Q: What is the target, and where does the binder sit?

A: It is linear gramicidin synthase subunit B from Actinomycetes, possibly just one domain of it. The binder, a nanobody, is modelled against an arginine-rich helical surface and the neighbouring loops.

Q: Here is the target sequence: MIRGPAWFRRRRLERELTEVWCAVLRRERIGRTDRFADLGGDSIAAVRIVNALADRLGTDLSVRVLLETQTVAGMAERVLAPGDGEAGP

And here is the starting nanobody: QVQLVESGGGLVQAGDSLRLACAASGITGIIDWMGWFRQAPGKEREYIARIDGSDGNTYYADSVKGRYTISRDNAKNTAYLQMNSLKPEDTANYYCAADLVDDRGRMYPGEDYWGQGTQVTVSS

Folding the sequences together gives this model.
Amino acid sequence: MIRGPAWFRRRRLERELTEVWCAVLRRERIGRTDRFADLGGDSIAAVRIVNALADRLGTDLSVRVLLETQTVAGMAERVLAPGDGEAGP
Amino acid sequence: QVQLVESGGGLVQAGDSLRLACAASGITGIIDWMGWFRQAPGKEREYIARIDGSDGNTYYADSVKGRYTISRDNAKNTAYLQMNSLKPEDTANYYCAADLVDDRGRMYPGEDYWGQGTQVTVSS
């Protein structure tokens, strides 16, 4: 659970996302707005990232959210936004 | 290896001022932000202030607004926290924290950096 002011919680979440993305995509560093596809991301990598995030953050994100947002910054926004992180009916 | 070292803490009287410094060494990238947090005994760590590396903008928690000023000397990779009108409730261990990015603004994986803390004690 990330604690602190909103700006700090977002930065910590982006760092957690970056760590998982770097591990799966085999990158030393990525920018918060680098696009998943441009980093060599494919469907297998997307599944691995989402599964690792579910384990790590306790958040149930979908591959669709990753593919729609394409970036660490975009995913972080979806995780922190009310109602976007829950499964639909 | 990146290290943050705080200094300037001590024992002072209510109403006094103190200036804390956080010197960063071993920097291999660009400091994205530097900031100060504090932790009083038995309490959670509390955000105090930050200064952003890109534009130098400063931000403060409501609890210290108007009494504390954060500044930075980019040439020395050092952040300062000027604390005025100190109160007994400001007694805490003060931690510096920072995050780095590379020259393209890319984040390093892992956690941000923290110092060991410097104690500030304000007696009534």

How should I read the effects of mutating it?

A: All structures and outcomes here are computed predictions, untested by experiment. Each design is made from, and compared with, the best so far, called the reference. Numbering runs sequentially along each chain, not by an antibody scheme.

Q: What happens with W33Y in CDR1, together with M107P, E111D and D112E in CDR3?

A: This design is predicted to diminish binding sharply. In the reference, W33 rests against target W7 and F8, M107 shares a backbone hydrogen bond with target I30, and D112 pairs with target R12. Proline cannot donate a backbone hydrogen bond, which may matter, but the design has no reliable pose and no single mutation can be blamed.

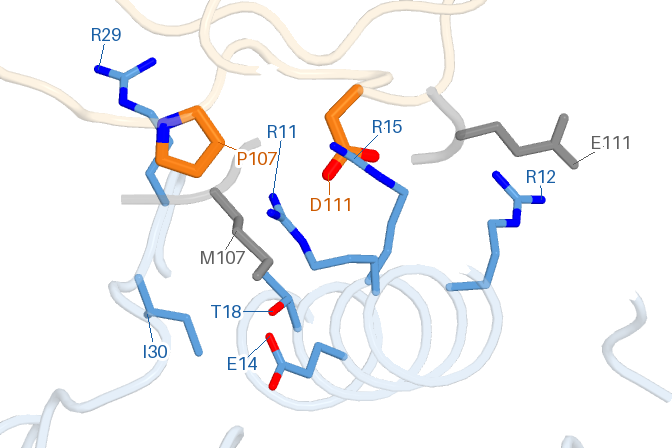
M107P and E111D overlaid on the reference pose near target R12, E14, R15 and I30, with old side chains gray, new ones orange and target residues blue. Each close-up shows one of several predicted models, with close polar atoms joined by dashes; the text counts only contacts that most of the models share.

Q: And P109D alone, in CDR3?

A: It is predicted to diminish binding. P109 lies against target E19, so aspartate could bring two negative charges together while loosening the loop. That is an inference, since the mutant cannot be placed with confidence.

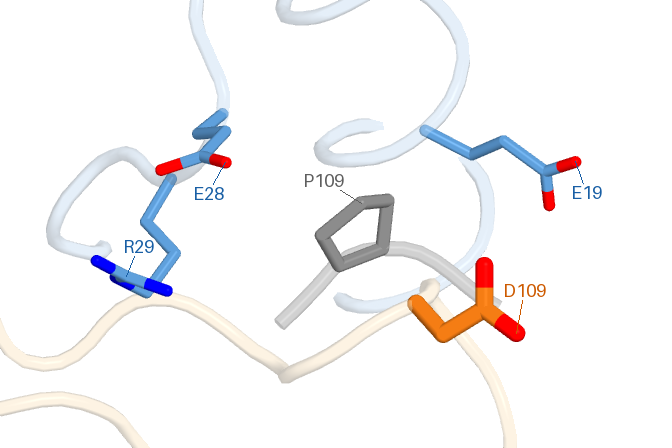
P109D overlaid on the reference pose, with target E19, E28 and R29.

Q: What about Y108F, next door?

A: Predicted binding is essentially unchanged, so the starting nanobody remains the reference. Both residues lean on target R29 and hydrogen-bond to target R15 through their backbone, suggesting that the tyrosine hydroxyl adds little.

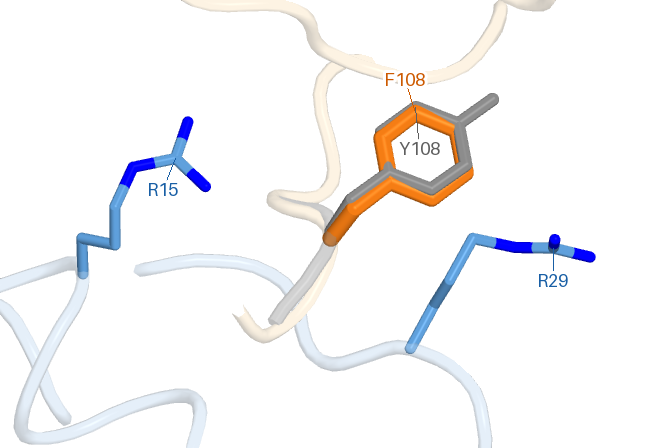
Y108F beside target R15 and R29.

Q: What does the CDR3 charge reversal R106D do?

A: It is predicted to boost binding, and this design becomes the reference. R106 lies along target R29, I30 and G31. Aspartate keeps the G31 contact and adds hydrogen bonds involving target R29 and the backbone of target R32, although binder M107 loses its bond to I30. An acid plausibly suits these nearby arginines, at least in this version of the loop.

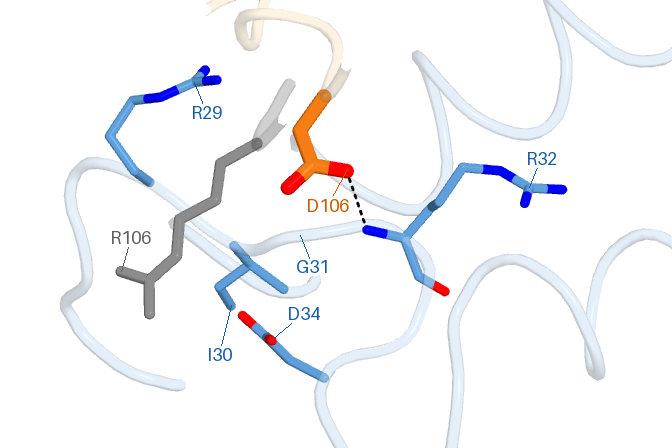
R106D beside target R29, I30, G31, R32 and D34.

Q: How do D32Y and W33Y in CDR1 fare alongside G110P and E111D?

A: Together they are predicted to diminish binding greatly. The reference has a salt bridge from binder D32 to target R11 and a hydrogen bond from the G110 backbone to target R15. Tyrosine removes that charge and proline restricts that backbone, but without a trustworthy pose the cause stays open.

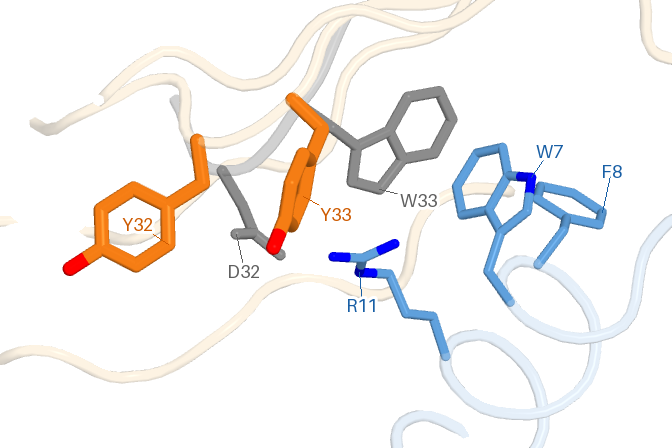
W33Y and D32Y overlaid on the reference pose, with target W7, F8 and R11.

Q: What about R50M in CDR2, with L100Y, D102N and D112Y in CDR3?

A: This combination is also predicted to diminish binding severely. It removes the acids that pair with target R29 and R12, and replaces R50, which touches target W7. Lost charge pairing may contribute, though no dependable pose emerges to show it.

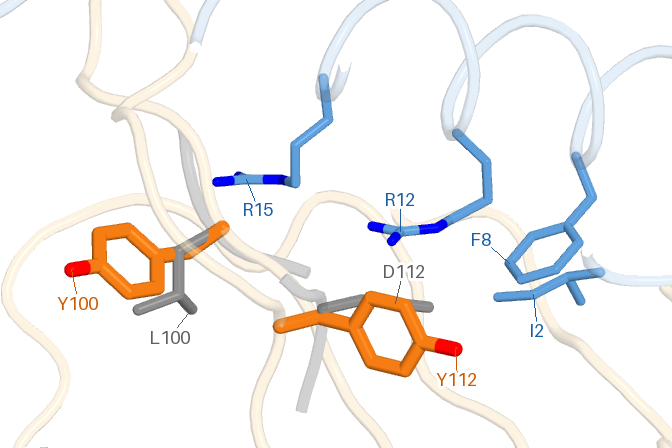
D112Y and L100Y with target I2, F8, R12 and R15.

Q: And D112Y by itself?

A: That mutation is predicted to diminish binding. Tyrosine trades the salt bridge with target R12 for packing against target F8 and R12, plus a hydrogen bond to the R12 backbone. Meanwhile, binder framework residue W114 loses contact with F8, so the gains apparently fall short of the losses.

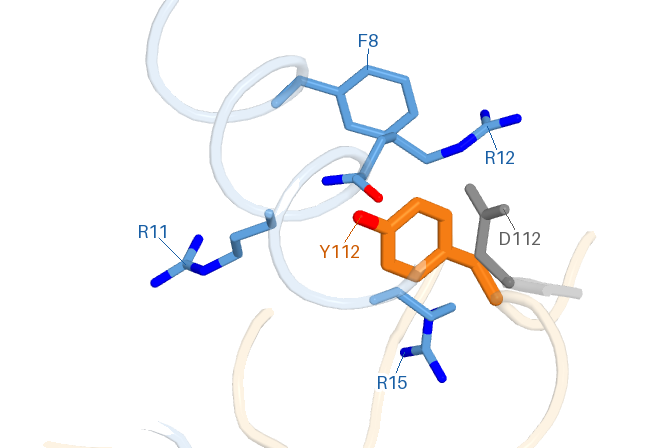
D112Y among target F8, R11, R12 and R15.

Q: How does W33Y do alone?

A: It is predicted to diminish binding. In the reference, tryptophan spans target W7, F8 and R11, whereas tyrosine reaches only W7 and R11. The larger ring system seems better able to cover both target aromatics.

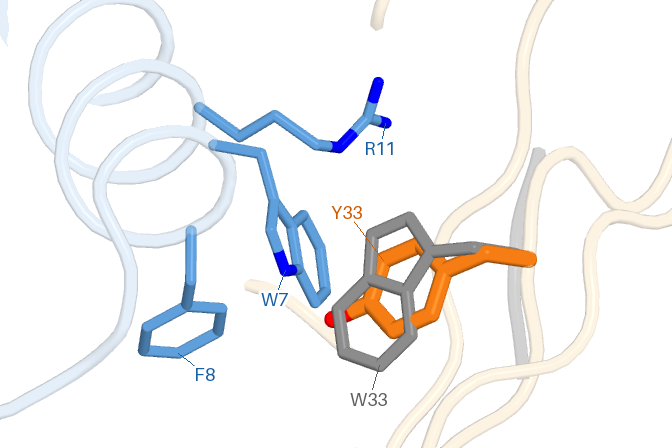
W33Y against target W7, F8 and R11.

Q: Suppose CDR3 takes M107Y, Y108V, E111D and D112F together?

A: The set is predicted to boost binding, and all four enter the reference. Y107 packs against target E14 and R15, as methionine does, and adds a hydrogen bond to E14 and contact with target R32. The V108 backbone bonds to R15. F112 lies against target F8, R11, R12 and R15, while D111 takes over the salt bridge to R12. Shifting the acid may let the loop gain a ring without sacrificing the charge pair, but this design cannot apportion the credit.

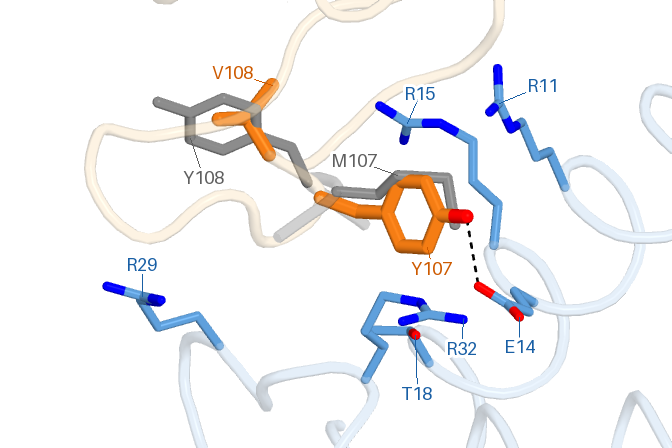
M107Y and Y108V with target R11, E14, R15, T18, R29 and R32.

Q: What follows from D52R in CDR2?

A: It is predicted to diminish binding steeply. D52 forms a salt bridge with target R11 in the reference, whereas arginine touches target P89 instead. The likely cost is replacing a partner for R11 with a like charge.

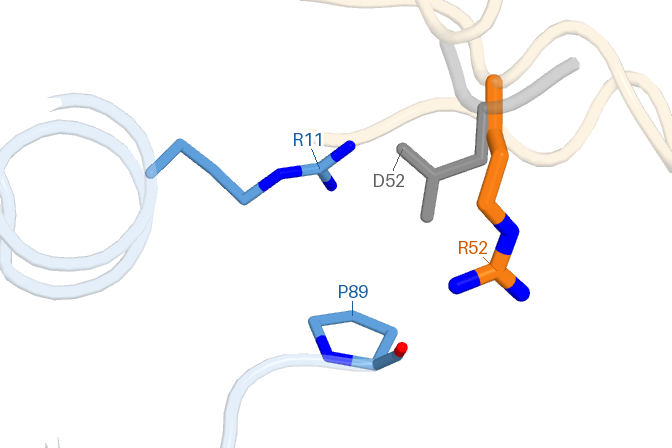
D52R with target R11 and P89.

Q: And D32W, back in CDR1?

A: This one is predicted to diminish binding. Binder D32 only grazes target R11 in this reference. Tryptophan packs against R11, but binder W33 loses its own contact there. Extra bulk may be a poor exchange for a negative charge near arginine.

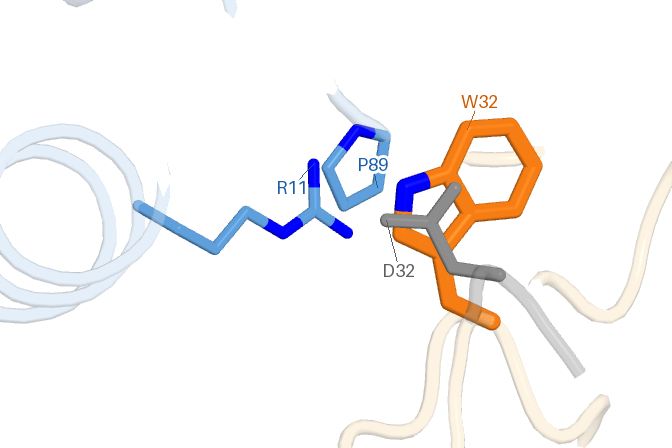
D32W with target R11 and P89.

Q: What if the ring at binder position 107 grows, with Y107W?

A: The change is predicted to diminish binding markedly. Tryptophan still contacts target E14, R15 and R32, and reaches R11 too, but the hydrogen bond to E14 disappears, as does the bond from binder L100 to R15. Tyrosine's well-placed hydroxyl appears more useful than added surface.

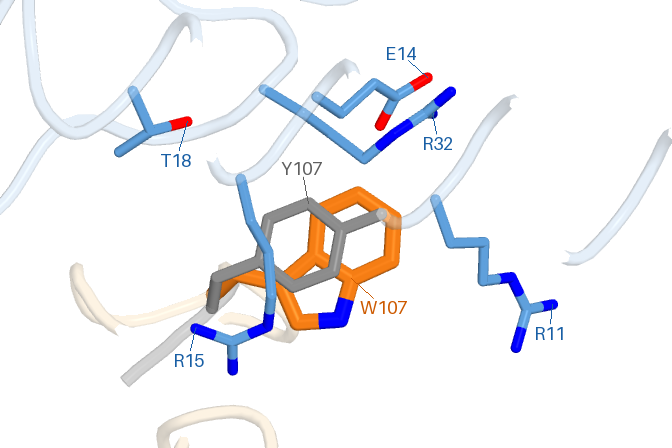
Y107W among target R11, E14, R15, T18 and R32.

Q: How about F112Q?

A: Glutamine is predicted to diminish binding. It retains contact with target F8 but gives up R11, R12 and R15. A flexible polar side chain probably cannot match a flat ring lying against those arginines.

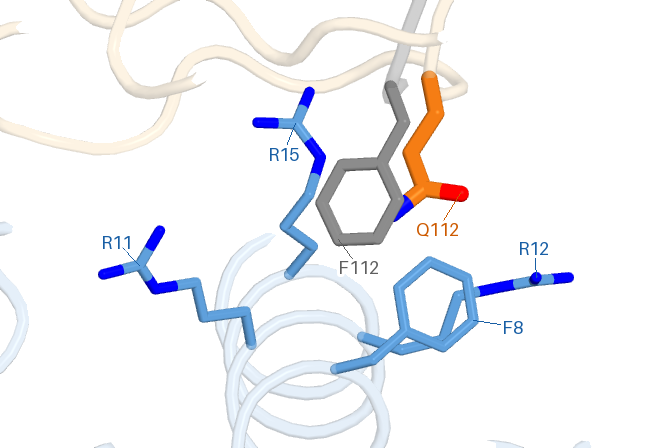
F112Q with target F8, R11, R12 and R15.

Q: What does L100I do in CDR3?

A: It is predicted to boost binding and is carried forward. Both residues bond to target R15 through their backbone. Elsewhere, binder D106 gains packing against target R29 and I30, while some contacts with target R11 and R15 vanish. Isoleucine's branching near the backbone may reshape the loop, but the contacts do not clearly explain the gain.

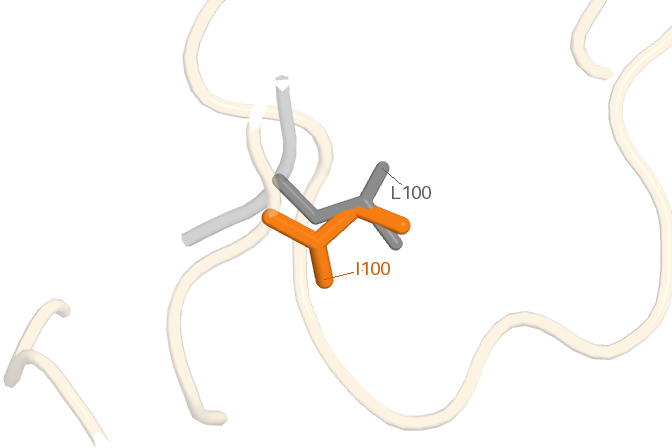
L100I, with no target residue near enough to be drawn.

Q: And F112W?

A: Tryptophan here is predicted to diminish binding substantially. It keeps target F8 and R12 and reaches W7, but leaves R11 and R15, and binder W33 loses F8. The bigger ring may intrude on the patch that W33 covers.

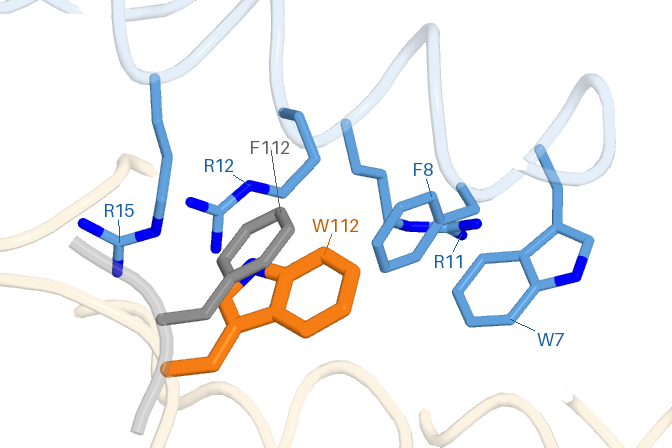
F112W among target W7, F8, R11, R12 and R15.

Q: What about D106R, which restores the original residue?

A: It is predicted to boost binding, giving a new reference. Both residues lie along target R29, I30 and G31, but aspartate now sits near the negative target D34, whereas arginine sits near the positive R29. Since the opposite mutation is favored earlier, the intervening CDR3 changes may have altered which repulsion costs more.

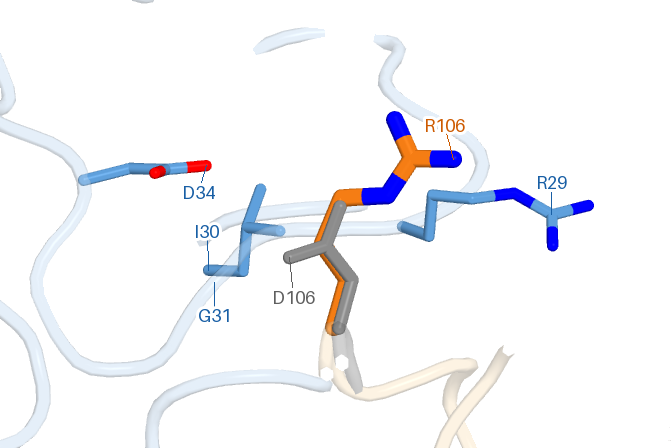
D106R beside target R29, I30, G31 and D34.

Q: What happens with D32Q, R50M, D99T and I100E, spread over all three CDRs?

A: They are predicted to diminish binding heavily. The nanobody adopts a different pose, with M50 against target R64 rather than W7. Binder positions 32, 99 and 100 lose steady contact, including the salt bridges to target R11 and R15. Those pairs may help orient the binder, though the mutations' effects cannot be separated.

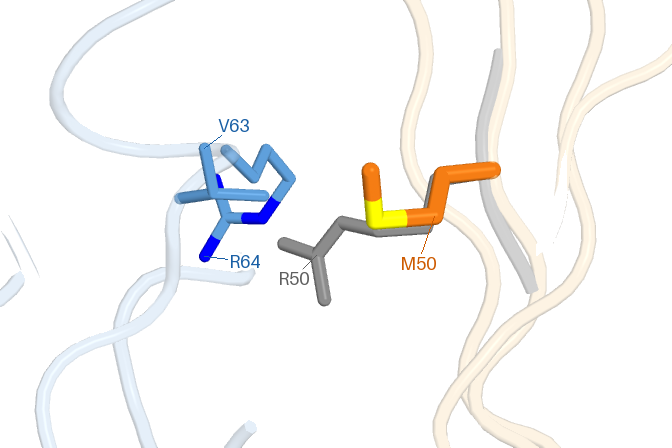
R50M near target V63 and R64, with the old binder overlaid on the new pose.

Q: Which design comes out best overall?

A: The one carrying L100I, M107Y, Y108V, E111D and D112F, with position 106 back to arginine. Relative to the start, this set is predicted to boost binding greatly, and its interface is modelled with confidence.

Its sequence is: QVQLVESGGGLVQAGDSLRLACAASGITGIIDWMGWFRQAPGKEREYIARIDGSDGNTYYADSVKGRYTISRDNAKNTAYLQMNSLKPEDTANYYCAADIVDDRGRYVPGDFYWGQGTQVTVSS

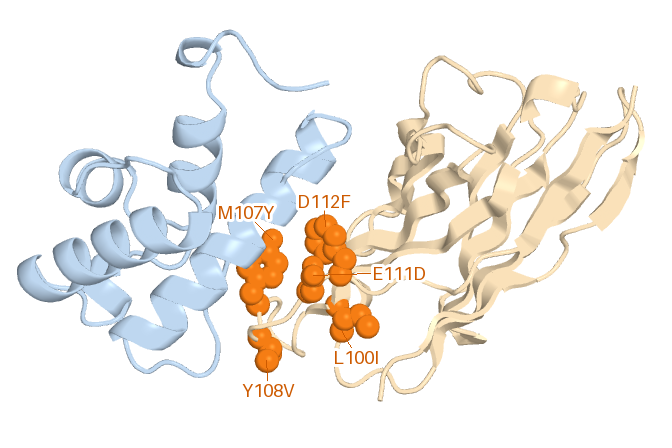
The final complex, with the target pale blue, the binder pale orange and side chains that differ from the start as orange spheres.

Q: So what does this target want from a binder?

A: The predictions favor acids facing its arginines: binder D32 and D52 near target R11, D99 at R15, D102 at R29 and D111 at R12. They also favor aromatics of particular sizes. Binder W33 covers target W7 and F8, flanked by framework F37, Y47 and W114. Tyrosine at 107 hydrogen-bonds to target E14, and phenylalanine at 112, with the acid beside it, fits among target F8 and the helical arginines. Binder I100 and V108 present their backbones to target R15, while the preferred charge at 106 seems to depend on the surrounding loop.

They disfavor arginine at binder position 52, aspartate in place of P109, tyrosine at 33, glutamine at 112, and tryptophan at 32, 107 or 112. Added bulk tends to lower predicted binding when it costs a salt bridge, a hydrogen bond or a neighbour's packing.